# An antibody Fv against 2-iminobutanoate/2-iminopropanoate deaminase

Target, 2-iminobutanoate/2-iminopropanoate deaminase: MTQTKIAIATKEAPAAIGPYSQAIRVGDTLFASGQIGLDPATGTLVAGGIAEQTTRVFENIKAVLAQAGLDLVHVVKTTVFLRSMSDFAAVNEIYAKYLAPTGVIPPARSTIAVAGLPKDALVEIEVIAKEA

Starting Fv, with heavy (H:) and light (L:) chains each numbered sequentially: VH: EVQLQESGPSLVKPSQTLSLTCSVTGDSVTRRRWSWIRKFPGNKLEYMGYILASGRTKYHPSLKSRISITRDTSKNQHYLQLSSVTTEDTATYYCANNNDEYWGEGTLVTVSA VL: DIVLTQSPATLSVTPGDSVSLSCRASQSVVQNLHWYQQKSHESPRLLIKYANVLNSGIPSRFSGSGSGTDFTLSINSVETEDFGMYFCQQDYDKPHTFGGGTKLEIK

Predicted complex (target, then binder):
């Protein structure tokens, strides 16, 4: 049976500003583009540092998931891109509040440091989510 | 097969709280997005809000101060409460699920003194 | 609020005719545009999702097209059971909104 590729779009997350979708749904699975700490209204990085950017990243992810009828509990895989591994502990603390609250099995994860991120962001996180 | 059924009073007095129940069979209230939509006289449809599988809610901004959507997972039900109703809230109320693919039969609620 | 304008308000046709119903959005909704049918005394029924994806169980005479601000629902060879109201709905921006409807009626 052929699975239709459906583009997911919402104004509550930063608009796609290039040749990509905010997320793609295939059957019961959602493949979301990486999010950086952009304010959806202004398209600019939020003020502050790693903590503020990480929080904004998760709020952007939640908006994309909600458009597909999903939420963070449906995330099965994450990939975390850091400008510097020195930020890992700070990101991980916030990450745990969003993706590993009490009673939730946390998703599979990869974390790496990268040479650079769009708009000189400190963190980017992409997720794969699946209907329960 | 998924079935949704609205229930509640058909007549509510102004200033009272409108309370409706959506009973779900064939699916779980914790697996889908569940919505409330109403149709006014004259065929105008309004998307009132929804509850996600996680329990998080989103509401129409004009209703935000008066609306509550909740659920009881043990009864496989979700609920609409709309406070401080007026005659302008007279409508047929529908519950729906999963990109609004399945709708209940709808229940007419009249608000009058 | 994103306003969806449906035209025509009423479309009178004979069974067997092919028709197109229009939905125009006040700003882009990308492809977050869905089509519903509602017959007298029935609940709305999802026909087309995401502008052009036929919902399961919907006859292939129904199809959808468009993106951005201009969308079309097409019915190839209208059947007697197709008469009723047709609504478009967007879920790109909050609040989610519906069009005013097109009534498809027998000529």
């Amino acid at each position: 049976m052929t699975q239709t590729k459906i583009a997911i779009a919402t104004k509550e997350a930063p608009a796609a500003i290039g040749p990509y979708s905010q997320a793609i749904r295939v059957g019961d699975t959602l493949f979301a583009s990486g999010q950086i700490g952009l304010d959806p209204a202004t398209g600019t990085l939020v003020a502050g540092g790693i903590a503020e950017q990480t929080t904004r990243v998760f709020e952007n992810i939640k908006a994309v998931l909600a458009q597909a009828g999903l939420d963070l509990v449906h995330v099965v895989k994450t990939t975390v891109f850091l400008r510097s591994m020195s930020d890992f502990a700070a990101v991980n603390e916030i990450y745990a509040k969003y993706l590993a609250p009490t009673g939730v099995i946390p998703p599979a994860r990869s974390t790496i440091a990268v040479a650079g991120l769009p708009k000189d962001a400190l963190v980017e996180i992409e997720v794969i989510a699946k209907e329960a | 097969e998924v079935q949704l059924q609205e229930s509640g009073p058909s007549l509510v007095k102004p200033s009272q709280t409108l309370s409706l129940t959506c009973s779900v069979t064939g699916d779980s209230v914790t697996r889908r997005r569940w919505s409330w939509i109403r149709k006014f006289p004259g065929n105008k449809l309004e998307y009132m809000g929804y509850i996600l599988a996680s329990g998080r809610t989103k509401y129409h901004p004009s209703l935000k101060s008066r609306i509550s959507i909740t659920r009881d997972t043990s009864k496989n039900q979700h609920y609409l409460q709309l406070s401080s109703v007026t005659t302008e809230d007279t409508a047929t109320y529908y519950c729906a699920n999963n990109n609004d693919e399945y709708w209940g039969e709808g229940t007419l609620v009249t608000v009058s003194a | 609020d994103i306003v969806l304008t449906q035209s025509p308000a009423t479309l009178s046709v004979t069974p067997g005719d092919s028709v197109s119903l229009s939905c125009r959005a006040s700003q882009s909704v990308v492809q977050n545009l869905h089509w519903y049918q509602q017959k007298s005394h029935e609940s709305p029924r999802l026909l087309i999702k995401y502008a052009n994806v036929l919902n399961s169980g919907i006859p292939s005479r129904f199809s959808g097209s468009g993106s951005g601000t201009d969308f079309t629902l097409s019915i190839n060879s209208v059947e007697t059971e197709d008469f009723g109201m047709y609504f478009c709905q967007q879920d790109y921006d909050k609040p989610h909104t519906f069009g005013g409807g097109t009534k498809l009626e027998i000529k």

All structures and binding effects described here were predicted by computation, and none were measured.

## CDR-L3 and its surroundings

Predicted binding after L:D91Y was greatly reduced relative to the starting design. In CDR-L3, L:D91 had hydrogen-bonded to the target's helical residue Q67 through both its backbone and its side chain. (Residues without a prefix belong to the target.) The mutant could not be placed reliably on the target, so its contacts are unknown. A bulky aromatic ring may have been too much for a site that held a short, polar side chain.

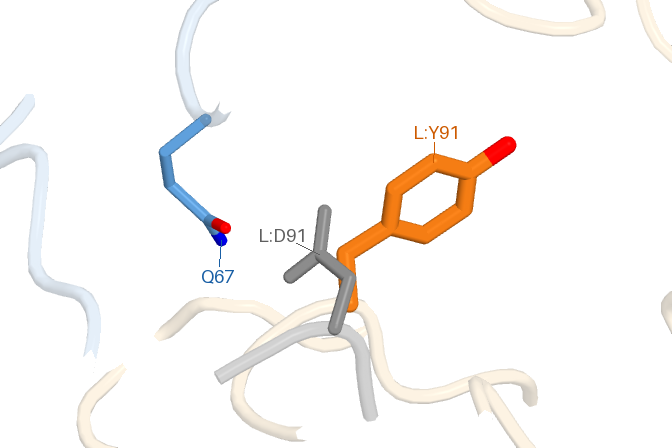
L:D91Y beside target Q67, with the old side chain in gray, the new one in orange and the target in blue. Only one of the repeated predictions is pictured each time, with dashes for its possible hydrogen bonds; the discussion ignores those that don't recur across predictions.

The change L:D93L was predicted to be strongly affinity-reducing. L:D93 had lain against K11 in a target loop and formed a salt bridge with it, although it also sat near the like charge of E12. Leucine removed that repulsion along with the salt bridge, and no dependable binding pose emerged. The attraction to K11 probably mattered more than the cost of approaching E12.

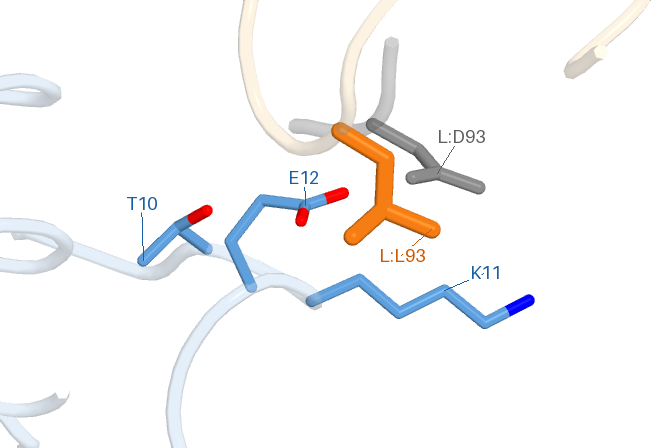
L:D93L laid onto the earlier design's pose, with target T10, K11 and E12.

Carrying L:D91E, the binder was modelled as badly impaired in relation to the starting design. Glutamate kept the charge of aspartate and added only a methylene group, yet the hydrogen bonds to Q67 gave way to an uncertain pose. Together with the tyrosine result, this suggested that the position had little tolerance for a longer side chain, even a chemically similar one.

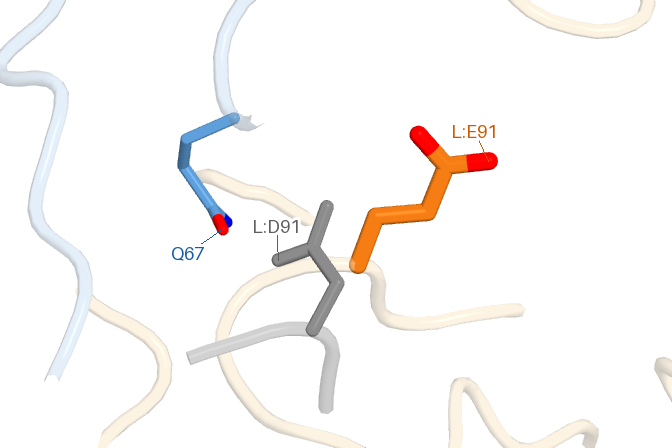
L:D91E next to target Q67.

The combination H:N99D/L:N32D/L:D93Y/L:K94Y produced much weaker predicted binding. Beforehand, H:N99 in CDR-H3 had grazed R25, and L:N32 in CDR-L1 had hydrogen-bonded to the backbone of A9. L:D93 had paired with K11, while L:K94 had only brushed E12. The mutant had no well-defined position on the target. Losing the K11 salt bridge was a plausible contributor, but no single change could be blamed, and the starting design remained the best so far.

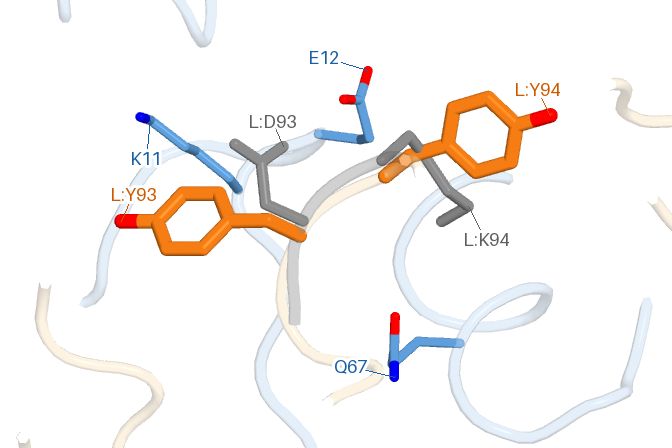
L:D93Y/L:K94Y laid onto the earlier design's pose, with target K11, E12 and Q67.

When L:H96W was introduced, the computed verdict was a large improvement. The histidine, late in CDR-L3, had made no lasting contact with the target, and the tryptophan reached Q67 only lightly. So small a contact did not explain the gain. The larger ring may have filled space between the variable domains and steadied the neighboring loops. This mutant became the best design so far, and L:W96 was carried forward.

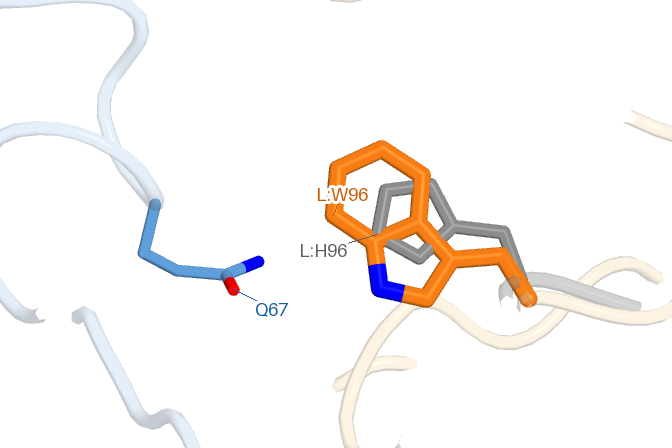
L:H96W near target Q67.

## CDR-L1, CDR-H2 and CDR-L3

The L:N32L mutant was predicted to bind far more loosely than the best design so far. The asparagine had rested against A9 and hydrogen-bonded to its backbone. Leucine still touched A9 and also reached Q67, but it could not form the hydrogen bond. Since the two side chains are similar in size, the likely lesson was chemical: added nonpolar contact did not make up for leaving a backbone group without its polar partner.

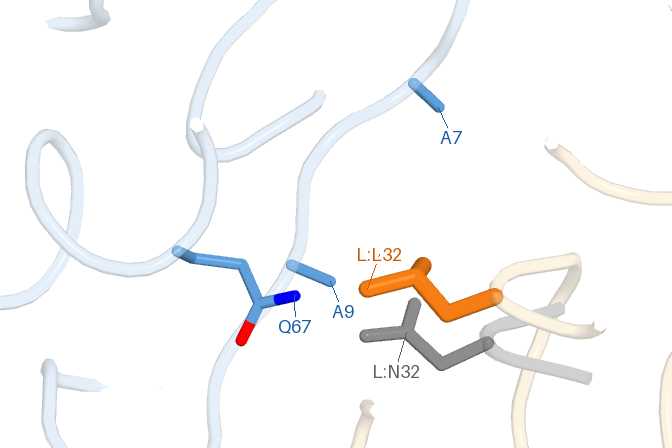
L:N32L with target A7, A9 and Q67.

Modelled binding after H:S54D fell sharply. This CDR-H2 serine had sat against the target loop residue D71 and hydrogen-bonded to it, whereas the mutant found no convincing pose. A serine hydroxyl can donate a hydrogen bond to a carboxylate. An ionized aspartate cannot, and it would probably have repelled D71 as well.

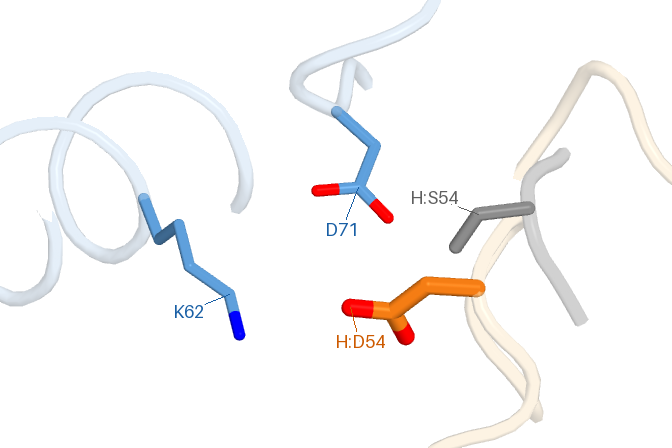
H:S54D with target K62 and D71.

The prediction classed L:Y92G as strongly affinity-reducing. The CDR-L3 tyrosine had lain along A9, T10 and K11, and its backbone had hydrogen-bonded to that of K11. With glycine, the binder's placement became unreliable. Glycine could in principle have kept the backbone bond, so the loss more likely reflected the missing ring, a more flexible loop, or both.

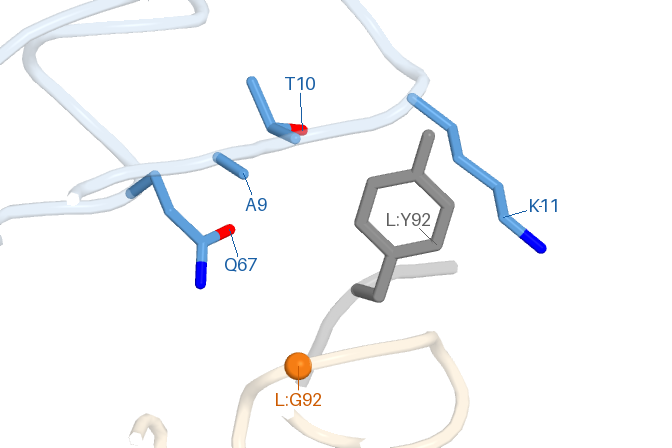
L:Y92G with target A9, T10, K11 and Q67.

With H:R31A/H:Y50P/H:S54D/L:Y92D, the binder was expected to be severely impaired against the best design so far. H:R31 in CDR-H1 had contacted the target's terminal A132, and H:Y50 in CDR-H2 had skimmed A66. H:S54 had bonded to D71, and L:Y92 had covered A9 through K11. No trustworthy pose remained. H:S54D had already been damaging alone, so this mutant said little about the other changes, and none was kept.

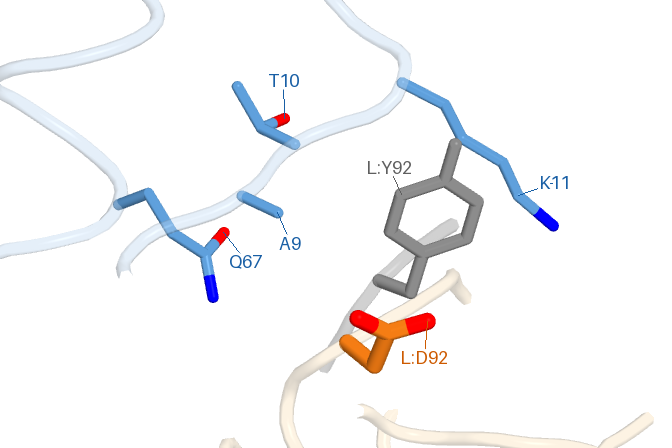
L:Y92D with target A9, T10, K11 and Q67.

## CDR-L2 and the heavy-chain loops

The change L:V53I produced tighter predicted binding. In CDR-L2, both valine and isoleucine leaned on T4, near the start of the target chain. Isoleucine keeps the branched, nonpolar character of valine and adds a carbon, which may have made the fit snugger. Elsewhere, H:R31 gained a hydrogen bond to the backbone of A132 and H:R33 lost contact with G69, so the benefit need not have been entirely local. L:I53 joined L:W96 in the best design so far.

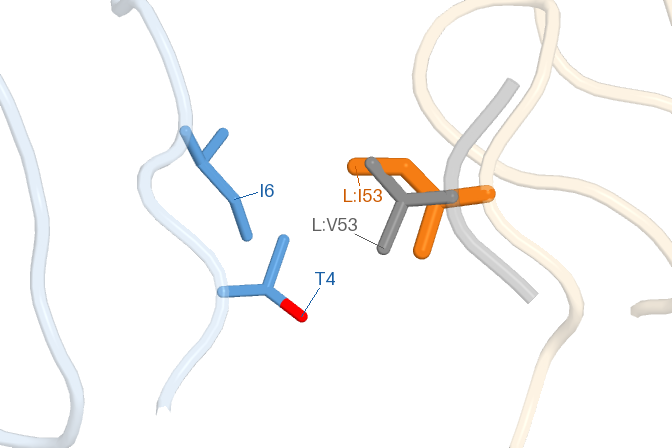
L:V53I with target T4 and I6.

Once H:L52T was introduced, the predicted result was a large impairment. The CDR-H2 leucine had packed against A66 and G69, small residues that leave room for a nonpolar side chain to come close. Threonine gave up that packing and hydrogen-bonded to D71 instead. H:R33 regained contact with G69, but L:K94 lost the packing and salt bridge it had by then made with E12, and L:D93 came near that residue's like charge. The new hydrogen bond apparently could not offset the lost packing and poorer charge pairing.

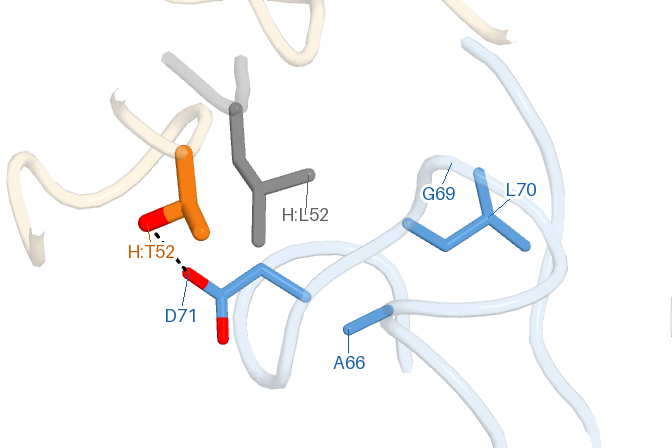
H:L52T with target A66, G69, L70 and D71.

The H:T30S/H:N99E/H:D100R/H:E101D mutant was predicted to bind more tightly than the best design so far. H:T30 in CDR-H1 and H:E101 in CDR-H3 had no persistent target contact, and neither did their replacements. H:N99 had lightly touched Q67, a contact that glutamate did not keep. H:D100 had been out of contact, but arginine there formed a salt bridge with E131, despite approaching the positive R25.

Elsewhere, L:Q27 gained a hydrogen bond to K11, while L:D91 lost its side-chain bond to Q67 and kept the backbone one. The new salt bridge was an appealing explanation for the gain, but H:D100R was never tried alone. All four changes were carried forward.

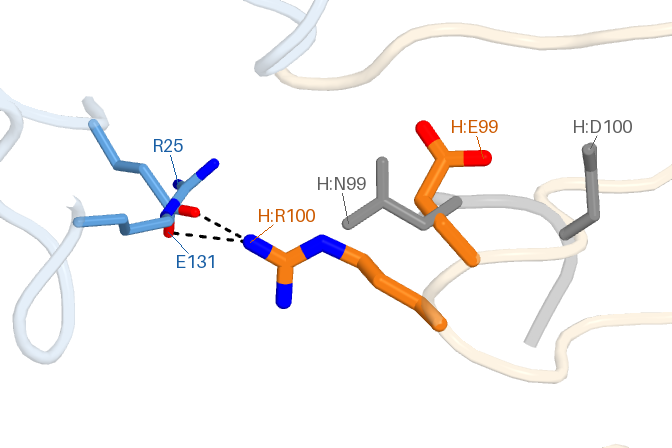
H:D100R/H:N99E with target R25 and E131, the old binder laid onto the new pose.

## CDR-H1, CDR-L1 and CDR-L3

Computed binding after H:R31I/H:R33H/L:N32L/L:D93Y dropped steeply. In the best design so far, H:R31 had hydrogen-bonded to the backbone of A132, and H:R33 to the backbones of A66 and Q67. L:N32 had bonded to the backbone of A9, and L:D93 had packed and paired with K11. The mutant could not be positioned with any certainty. Because L:N32L had been harmful by itself, the cost of replacing the arginines or the aspartate could not be separated out.

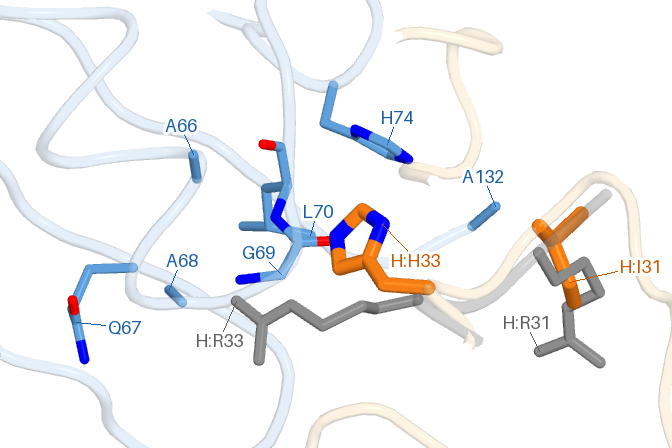
H:R33H/H:R31I laid onto the earlier design's pose, with target A66, Q67, A68, G69, L70, H74 and A132.

The change L:Y92E was modelled as strongly affinity-reducing. Glutamate merely brushed A9 and Q67, losing the tyrosine's packing along A9 through K11 and its backbone bond to K11. The effects also spread: H:R31 lost its bond to A132, H:L52 its contact with A66, and L:Q27 its bond to K11. As with glycine, removing the ring seemed to unseat the binder, and a negative charge near K11 was no substitute.

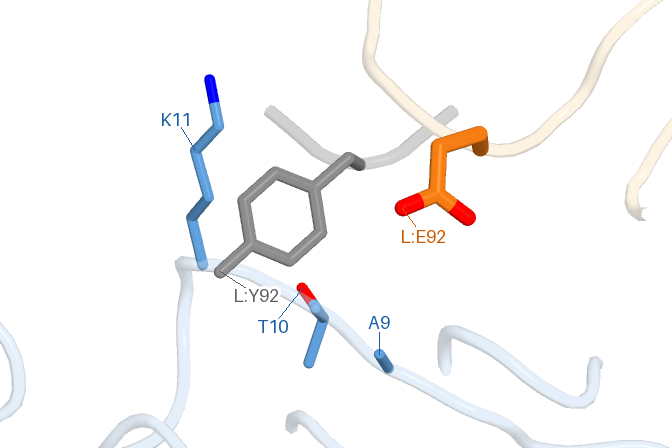
L:Y92E with target A9, T10 and K11.

## The whole interface

The best design overall carried H:T30S/H:N99E/H:D100R/H:E101D and L:V53I/L:H96W. It had a well-defined modelled interface and was predicted to bind far better than the starting Fv.

Final sequence: VH: EVQLQESGPSLVKPSQTLSLTCSVTGDSVSRRRWSWIRKFPGNKLEYMGYILASGRTKYHPSLKSRISITRDTSKNQHYLQLSSVTTEDTATYYCANNERDYWGEGTLVTVSA VL: DIVLTQSPATLSVTPGDSVSLSCRASQSVVQNLHWYQQKSHESPRLLIKYANILNSGIPSRFSGSGSGTDFTLSINSVETEDFGMYFCQQDYDKPWTFGGGTKLEIK

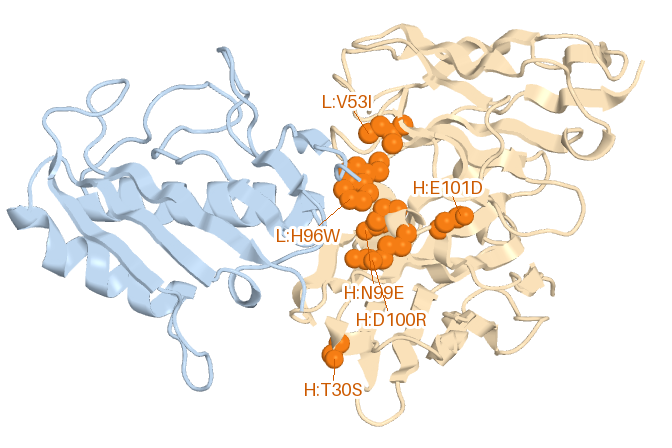
The final complex, with the target in pale blue, the binder in pale orange and the side chains that differ from the start as orange spheres.

Along the target loop from A9 to E12, the predictions favored an aromatic ring at L:92, a polar amide at L:32 for the A9 backbone, and an acid at L:93 for K11. Around A66 to D71, they favored a short aspartate at L:91, a nonpolar leucine at H:52 and a small hydrogen-bond donor at H:54. Tryptophan at L:96 and isoleucine at L:53 were also preferred, although neither was a prominent contact in the final model.

Basic side chains complemented the target's acids in that model: H:R32 and H:R100 met E131, H:R56 met D71, and H:K58 and L:K94 met E12. H:R31 and H:R33 bonded to the target backbone. None of these was tested by a single change, so their individual importance was less certain.

The predictions argued against lengthening L:91, removing the ring at L:92, neutralizing L:93 or placing an acid opposite D71. They also disfavored trading the hydrogen bond at L:32 for packing, or the packing at H:52 for a hydrogen bond.